The starting design is a nanobody with this sequence: EVQLVESGGGLVQAGGFLRLSCELRGSTFSTYGMAWFRQAPGKEREFVAGMLYNGYYAEFVKGRFTISRDNAKSTVYLQMSSLKPEDTAIYFCARAGGAGFFYREEDIYYWGRGTQVTVSS

Its target is a NUDIX hydrolase from Acetobacteraceae: MVNLDPPALPLVAALPYRLGRHGLEILLINSRATRGWSIPKGAPSDARHPHRTAEIEAFQQAGVRGAMSRKALGPYASAWRLPEGGEQSAEVEIFPLLVSNEAATWPEKPHCRRVWFPAQEAAGKVEEDALAQIIRDWLAERVDNGRGLTKQARGRGGSRHG

Predicted starting complex, target first:
């Protein structure tokens, strides 16, 4: 069967996070356009690397800056309805952003709310299940890396100690 | 401040051509869906065409209008051909709140002031 749907659009997003007093937190945004909690997304440009677009959109939509990862998470599929009843899909790459600065005013502030959530709670807040799963996987990798470092320290001798 | 500046409207005879332009100022451009809506006297404002990468068109203009954008100039265009008196309306440039949704008024965050198109028989 020939696929007649439009090809997926490439998008990039920032996943803003911080180390809060009670652990890792994730910043989500909410607007009429997102129709619920999500993360800042934008269309990539030939003029810049994808992570740079994500960094710019984090400021434009959420007013945050920091240390942007160059390594993407995902991609995940997002979709929306077309006027004719079909769907347009997007393939979204996500770049973690360790936030160090939160501006009091930013371009999309009149239309866009930002809120920090505990990281585990944030995965349950987002509207898109695929995004939620990427957040959960990312959080699990951070925990496993901590355990992996402990395993490496133990495993060289081939024996266990208490 | 985000602003949309339309131009290119005017009076034209049926069967004629017009090209509308709209420049976005005060915001990043390439990330957002851009759209044209129109409102005839006494009627509700209605979607005409929109795009992020590909054009999407209301059925009543399919084949006659072409939407395009120039990201370097932060400008969206509507090339109108085979104009009919029924196309007489104020045409509004619109920037969506995001990349994908741009065909309903509730998806639009910023509106231009509009430019009049009048098609005489």
């Amino acid at each position: 069967m020939v696929n007649l749907d439009p090809p997926a659009l490439p998008l990039v997003a920032a996943l803003p996070y911080r180390l809060g007093r009670h652990g890792l937190e994730i910043l989500l945004i909410n607007s009429r356009a997102t129709r619920g909690w999500s993360i800042p997304k934008g269309a990539p440009s030939d003029a810049r690397h994808p992570h740079r677009t994500a960094e710019i959109e984090a400021f434009q939509q959420a007013g945050v800056r920091g240390a942007m990862s160059r390594k993407a998470l995902g991609p995940y599929a997002s979709a929306w309805r077309l006027p004719e009843g079909g769907e347009q899909s997007a393939e979204v790459e996500i770049f973690p952003l360790l936030v160090s600065n939160e501006a009091a005013t930013w371009p999309e502030k009149p239309h866009c709310r930002r809120v920090w959530f505990p990281a585990q709670e944030a995965a349950g807040k987002v509207e898109e299940d695929a995004l939620a799963q990427i957040i959960r996987d990312w959080l699990a990798e951070r925990v496993d890396n901590g355990r992996g470092l402990t395993k490496q320290a133990r495993g060289r001798g081939g024996s266990r100690h208490g | 401040e985000v602003q949309l500046v339309e131009s290119g409207g005017g009076l034209v005879q049926a069967g004629g051509f017009l090209r509308l332009s709209c420049e976005l100022r005060g915001s990043t451009f390439s990330t957002y869906g851009m759209a044209w809506f129109r409102q005839a006297p006494g009627k509700e404002r209605e979607f005409v065409a929109g795009m992020l990468y590909n054009g999407y068109y209301a059925e009543f203009v399919k084949g006659r209008f072409t939407i395009s954008r120039d990201n370097a100039k932060s400008t969206v265009y509507l090339q109108m051909s085979s104009l009919k008196p029924e196309d007489t309306a104020i045409y509004f440039c619109a920037r969506a709140g995001g990349a994908g949704f741009f065909y309903r008024e509730e998806d639009i965050y910023y509106w231009g002031r509009g430019t009049q198109v009048t098609v005489s028989s």

Numbering runs sequentially along each chain and follows no antibody scheme. All structures and binding effects here are computed estimates that await experimental testing.

The nanobody sits with all three CDR loops against the enzyme. In CDR1, T31 hydrogen-bonds to the target's E57 and A43. In CDR2, Y53 lies against the target's L9 and P10, and Y56 against its L82. CDR3 lays F101 and Y103 along the target strand from W80 to P83, and sets Y109 and Y110 beside target H111. Salt bridges join binder R95 to target E108 and binder D107 to target R35. Each variant is made from, and compared with, the best design so far, called the incumbent.

Is binding to the target diminished in the Y103L variant?

Prediction: No, it is essentially undiminished. The CDR3 tyrosine spans the target's R81, L82 and P83, while leucine reaches only P83. A nonpolar contact with that proline seems to be enough here. With nothing gained, the starting design remains the incumbent.

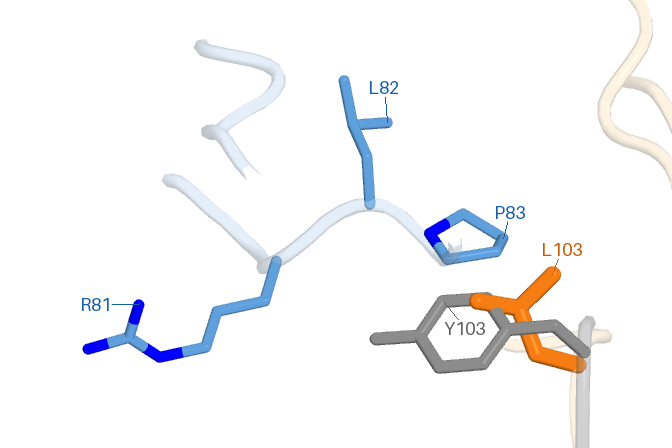
Y103L is shown with the old side chain in gray, the new one in orange, and target R81, L82 and P83 in blue. Throughout, dashed lines are the polar contacts of just the one model drawn; some don't hold up in repeat predictions, and the text doesn't count them.

Does Y109A give this binder better affinity for the target than the incumbent has?

Prediction: No, poorer affinity. This CDR3 tyrosine hydrogen-bonds to the target's S31 and to the backbone of its R32 and A33, while resting against target A33 and H111. The alanine variant cannot be placed reliably, so its contacts are unknown, but losing both ring and hydroxyl is a plausible cause. Y109 stays.

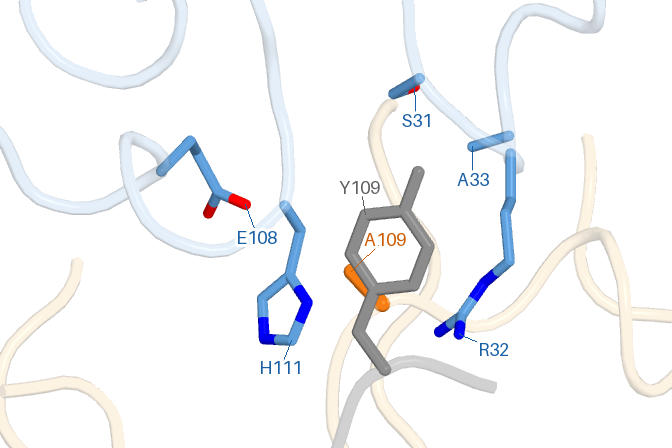
Y109A is shown with target S31, R32, A33, E108 and H111.

Would the Y56W variant be preferred over the incumbent for engaging the target?

Prediction: No; neither is expected to bind better. In CDR2, tryptophan keeps the tyrosine's contact with target L82, gives up a hydrogen bond to target Q88 and reaches target P6. Either aromatic ring apparently serves, and the edit is not carried forward.

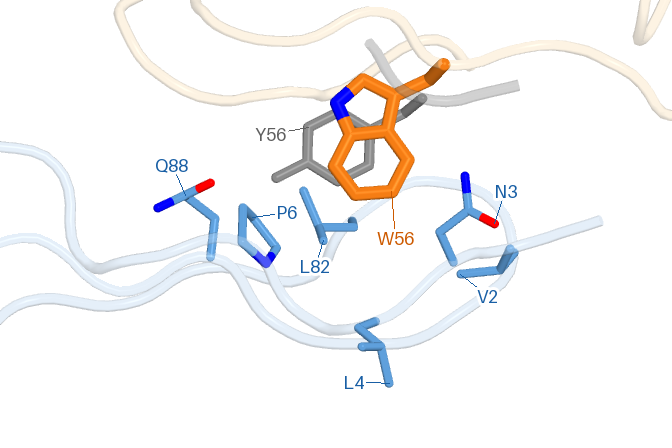
Y56W appears with target residues including P6, L82 and Q88.

Is F102N tolerated without loss of affinity?

Prediction: Yes, and modelled affinity even improves greatly. The CDR3 phenylalanine has no consistent partner on the target, whereas asparagine settles against target W80 and the nanobody shifts position. Binder T31 gains a backbone-to-backbone hydrogen bond with target A43, binder Y32 meets target E57, and binder Y53 meets A43. Hydrogen bonds from the binder's Y56, G100 and Y109 to the target's Q88, W80 and S31, respectively, are lost.

The benefit may come from the reseating as a whole, with a smaller, polar residue allowing a fit that the bulky ring does not. The F102N variant becomes the incumbent.

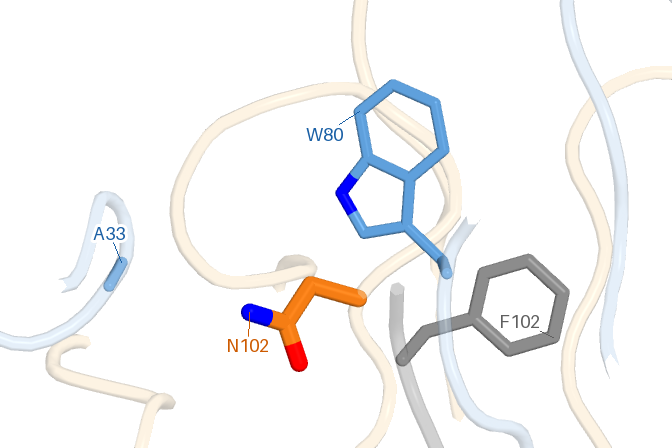
F102N is shown with target A33 and W80, with the old binder laid onto the new pose.

So if T31V is introduced, does binding go down?

Prediction: Yes, it drops sharply. Valine is about the size of threonine and still touches target E57, but it has a methyl in place of the hydroxyl and cannot hydrogen-bond to that carboxylate. The backbone bond to target A43 goes too, as do contacts of the binder's T28, Y32 and A99 with the target's Q60, E57 and W80. The hydroxyl probably helps anchor CDR1, and the edit is discarded.

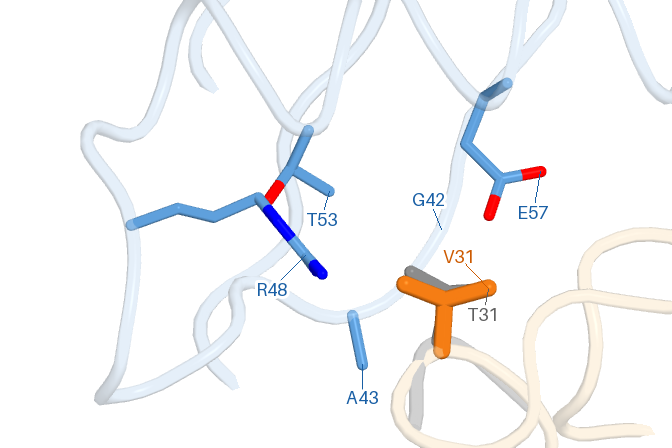
T31V is drawn among target G42, A43, R48, T53 and E57.

Is binding to the target diminished in the Y103G variant?

Prediction: Yes, diminished. The incumbent's tyrosine leans on target P83, which glycine only grazes. Nearby in CDR3, A99 and F101 lose contact with target W80, and F101 also leaves target L11, although binder Y56 and Y109 regain their bonds to target Q88 and S31. Since leucine is tolerated in the starting design, this position seems to need some bulk, perhaps to steady a loop that glycine leaves too flexible. Y103 stays.

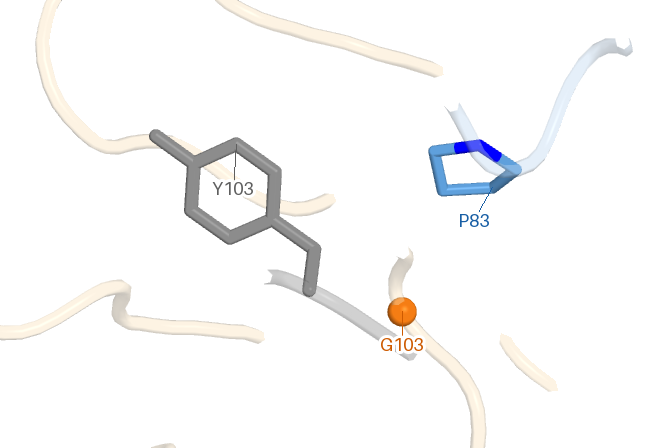
Y103G is shown beside target P83.

Does Y56E give this binder better affinity than the incumbent has?

Prediction: No, poorer affinity. In the incumbent, Y56 covers the target's L82, P83 and E84 and hydrogen-bonds to the E84 backbone. Glutamate merely brushes L82. Binder Y53 also loses target A43, while binder Y110 gains a bond to target E108. Unlike tryptophan, a carboxylate offers little nonpolar surface, and it probably sits poorly near the acidic E84. The incumbent stands.

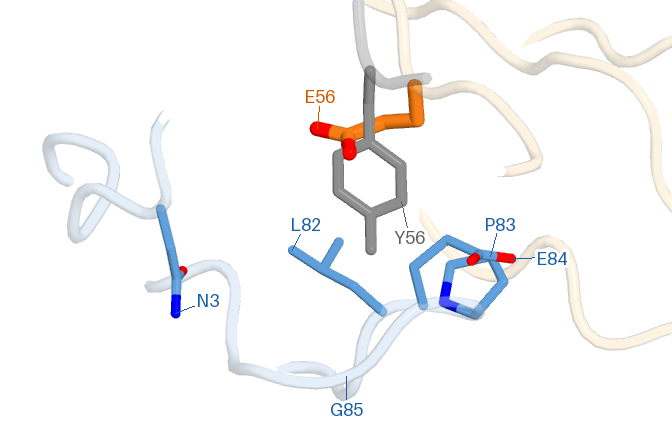
Y56E appears with target N3, L82, P83, E84 and G85.

Would the D107Q variant be preferred over the incumbent for engaging the target?

Prediction: No; the two are expected to bind about equally. The CDR3 aspartate forms a salt bridge with target R35 and touches target A33. Glutamine lies against both and hydrogen-bonds to the backbone of target R32 and A33. Those new bonds may offset the loss of this salt bridge, of another between binder E106 and R35, and of the bond from binder Y109 to A33. D107 is kept.

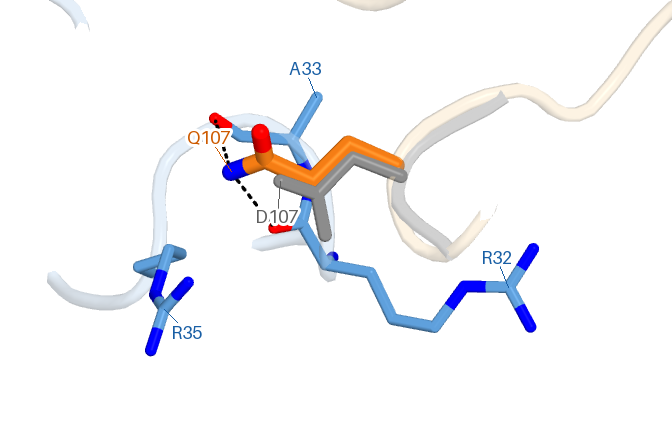
D107Q is shown with target R32, A33 and R35.

Is Y32P tolerated without loss of affinity?

Prediction: No, the computed loss is large. This CDR1 tyrosine hydrogen-bonds to E57 and Q61 on a target helix, whereas proline makes only glancing contact with target A43. The nanobody shifts: its T31 loses the backbone bond to A43 and its close fit against E57, and its L52 leaves A43. New contacts from binder G98 and Y109 to target E108 do not compensate. Proline removes the hydroxyl and may also distort the loop, so the two effects cannot be separated. Y32 stays.

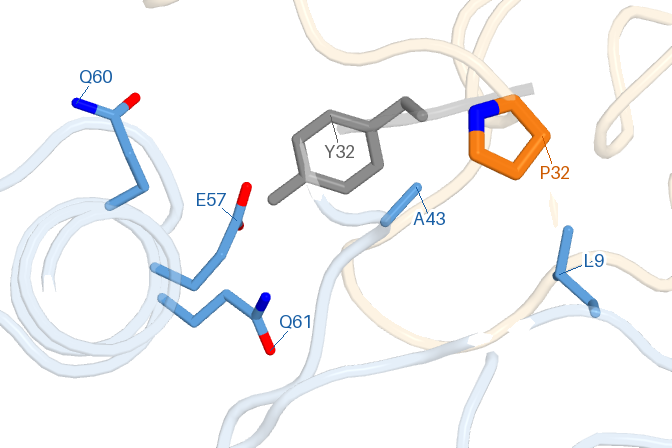
Y32P is drawn with target L9, A43, E57, Q60 and Q61.

If R95H is introduced, does binding go down?

Prediction: Yes, it drops steeply. At the base of CDR3, arginine forms a salt bridge with target E108. Histidine, shorter and mostly uncharged, makes no lasting contact. Binder T31 and Y53 also lose interactions at target A43 and P44, although binder F101 and Y109 gain hydrogen bonds to target W80 and S31. The charge pair likely helps hold the wider interface in place, and R95 is retained.

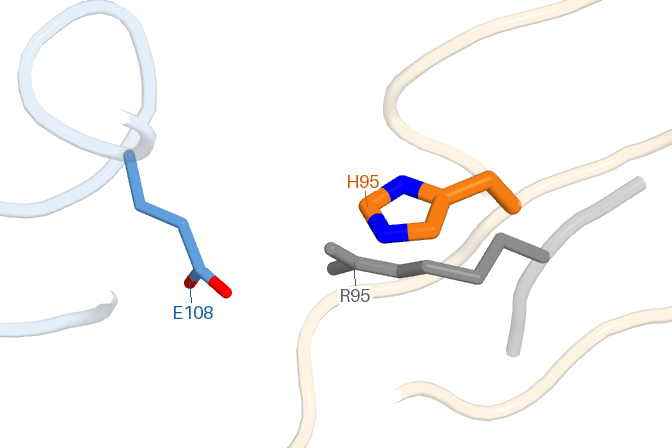
R95H is shown with target E108.

Is binding to the target diminished in the T31S variant?

Prediction: No; it is enhanced. Serine keeps what threonine provides in CDR1, bonding to the backbone of target A43 and both touching and hydrogen-bonding target E57. Elsewhere, binder Y109 and Y110 gain bonds to the target's own S31 and E108, while binder Y53 loses one to target P44.

Set beside valine, this suggests that the hydroxyl matters and the methyl is dispensable, though the unchanged local contacts do not explain the gain. The design carrying F102N and T31S becomes the incumbent.

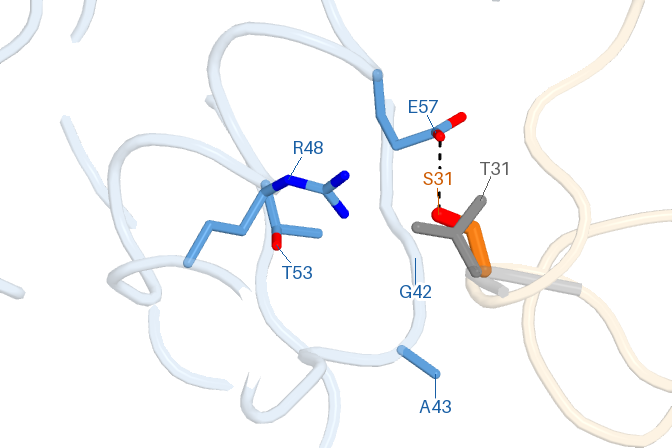
T31S is drawn among target G42, A43, R48, T53 and E57.

Does F101H give this binder better affinity than the incumbent has?

Prediction: No, poorer affinity. Histidine meets the same target residues as the CDR3 phenylalanine, L9, W80 and Q88, and adds a backbone hydrogen bond to W80. Binder Y53 regains its bond to target P44, and binder Y109 loses its bond to target S31. The contacts alone give no clear reason, but a smaller, more polar ring may suit this largely hydrophobic patch less well. F101 stays.

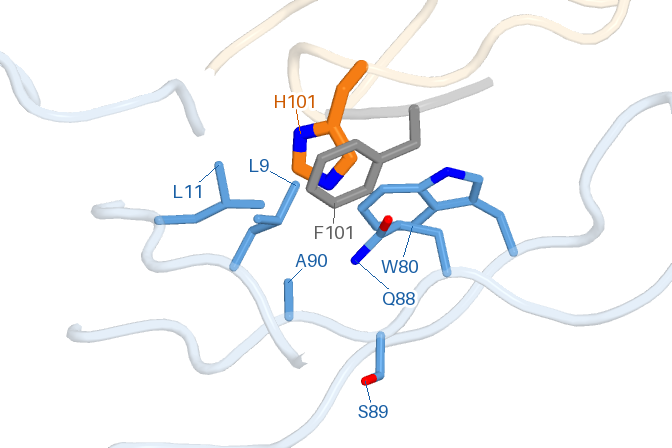
F101H appears with target residues including L9, L11, W80 and Q88.

Would the G100R variant be preferred over the incumbent for engaging the target?

Prediction: No, the incumbent is expected to bind better. The CDR3 glycine hardly reaches target L11, while arginine lies against target W80, hydrogen-bonds to the backbone of target A79 and forms a salt bridge with target E128. Binder A99 loses its contact with target K41. The added contacts do not account for the decline; possibly the loop depends on the small size or backbone freedom of glycine. The edit is set aside.

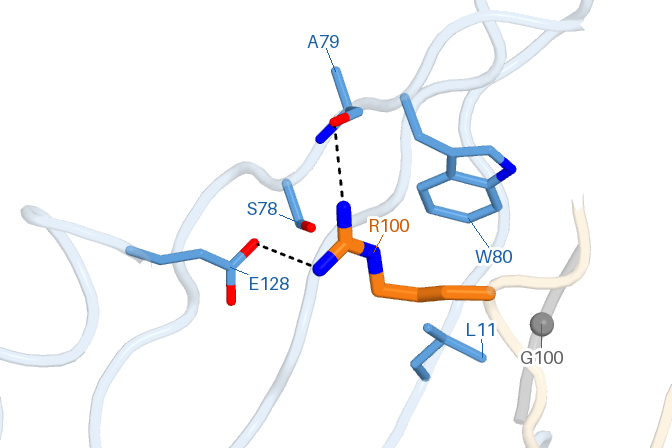
G100R is shown with target L11, S78, A79, W80 and E128.

Is E59I tolerated without loss of affinity?

Prediction: Yes, with modelled affinity about unchanged. This CDR2 position hydrogen-bonds to target E84 through its own backbone, and isoleucine does so just as glutamate does. The side chain seems to matter little, and the incumbent keeps E59.

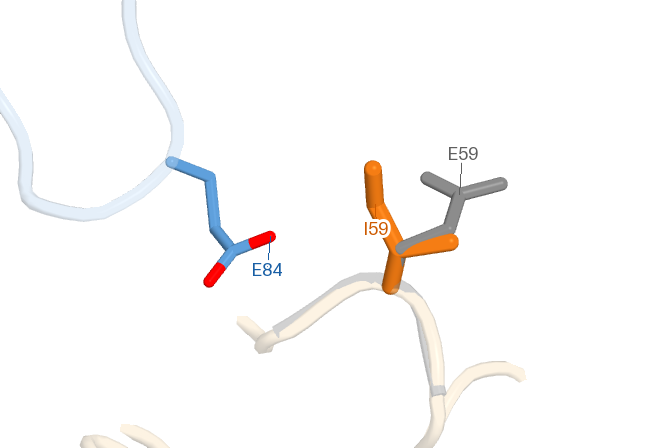
E59I is drawn beside target E84.

So if R104L is introduced, does binding go down?

Prediction: No, it goes up. The CDR3 arginine holds a positive charge close to the target's R35 and R81, which are also positive. Leucine removes that charge and nestles against target R81, L82 and P83, and binder Y56 gains a hydrogen bond to the P83 backbone. Relief of repulsion and the added nonpolar contact probably both contribute. R104L is carried forward.

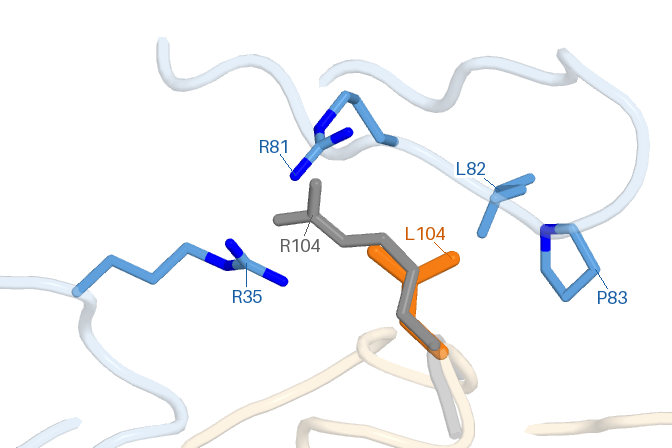
R104L is shown with target R35, R81, L82 and P83.

The best design overall combines T31S, F102N and R104L. It is predicted to bind far better than the starting design, and its interface is modelled with confidence.

Its sequence is: EVQLVESGGGLVQAGGFLRLSCELRGSTFSSYGMAWFRQAPGKEREFVAGMLYNGYYAEFVKGRFTISRDNAKSTVYLQMSSLKPEDTAIYFCARAGGAGFNYLEEDIYYWGRGTQVTVSS

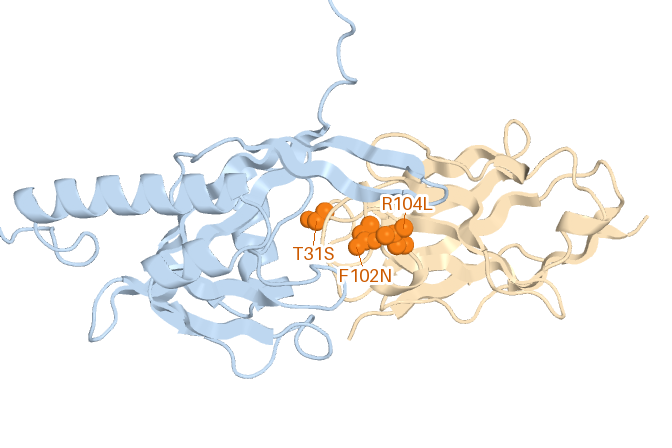
The whole final complex shows the target in pale blue and the binder in pale orange, with the side chains changed by T31S, F102N and R104L as orange spheres.

For this target, the predictions favor a binder with polar anchors at two target glutamates. Target E57 is best met by a small hydroxyl residue at binder position 31, preferably serine, together with tyrosine at 32, and target E108 by arginine at 95. Tyrosine at binder position 109 suits the target loop around R32 and A33.

Along the target strand from W80 to P83, the predictions favor mostly nonpolar surface on the binder: phenylalanine at 101, an aromatic ring at 56, tyrosine or leucine at 103 and leucine at 104. Within that stretch of CDR3, glycine is preferred to arginine at 100, and asparagine to phenylalanine at 102. Binder positions 59 and 107 each accept the replacement tried. The predictions argue against removing the anchoring hydroxyls, putting proline at 32, stripping the side chain from 103 or 109, adding polarity at 101 or negative charge at 56, and leaving a positive charge beside the target's R35 and R81.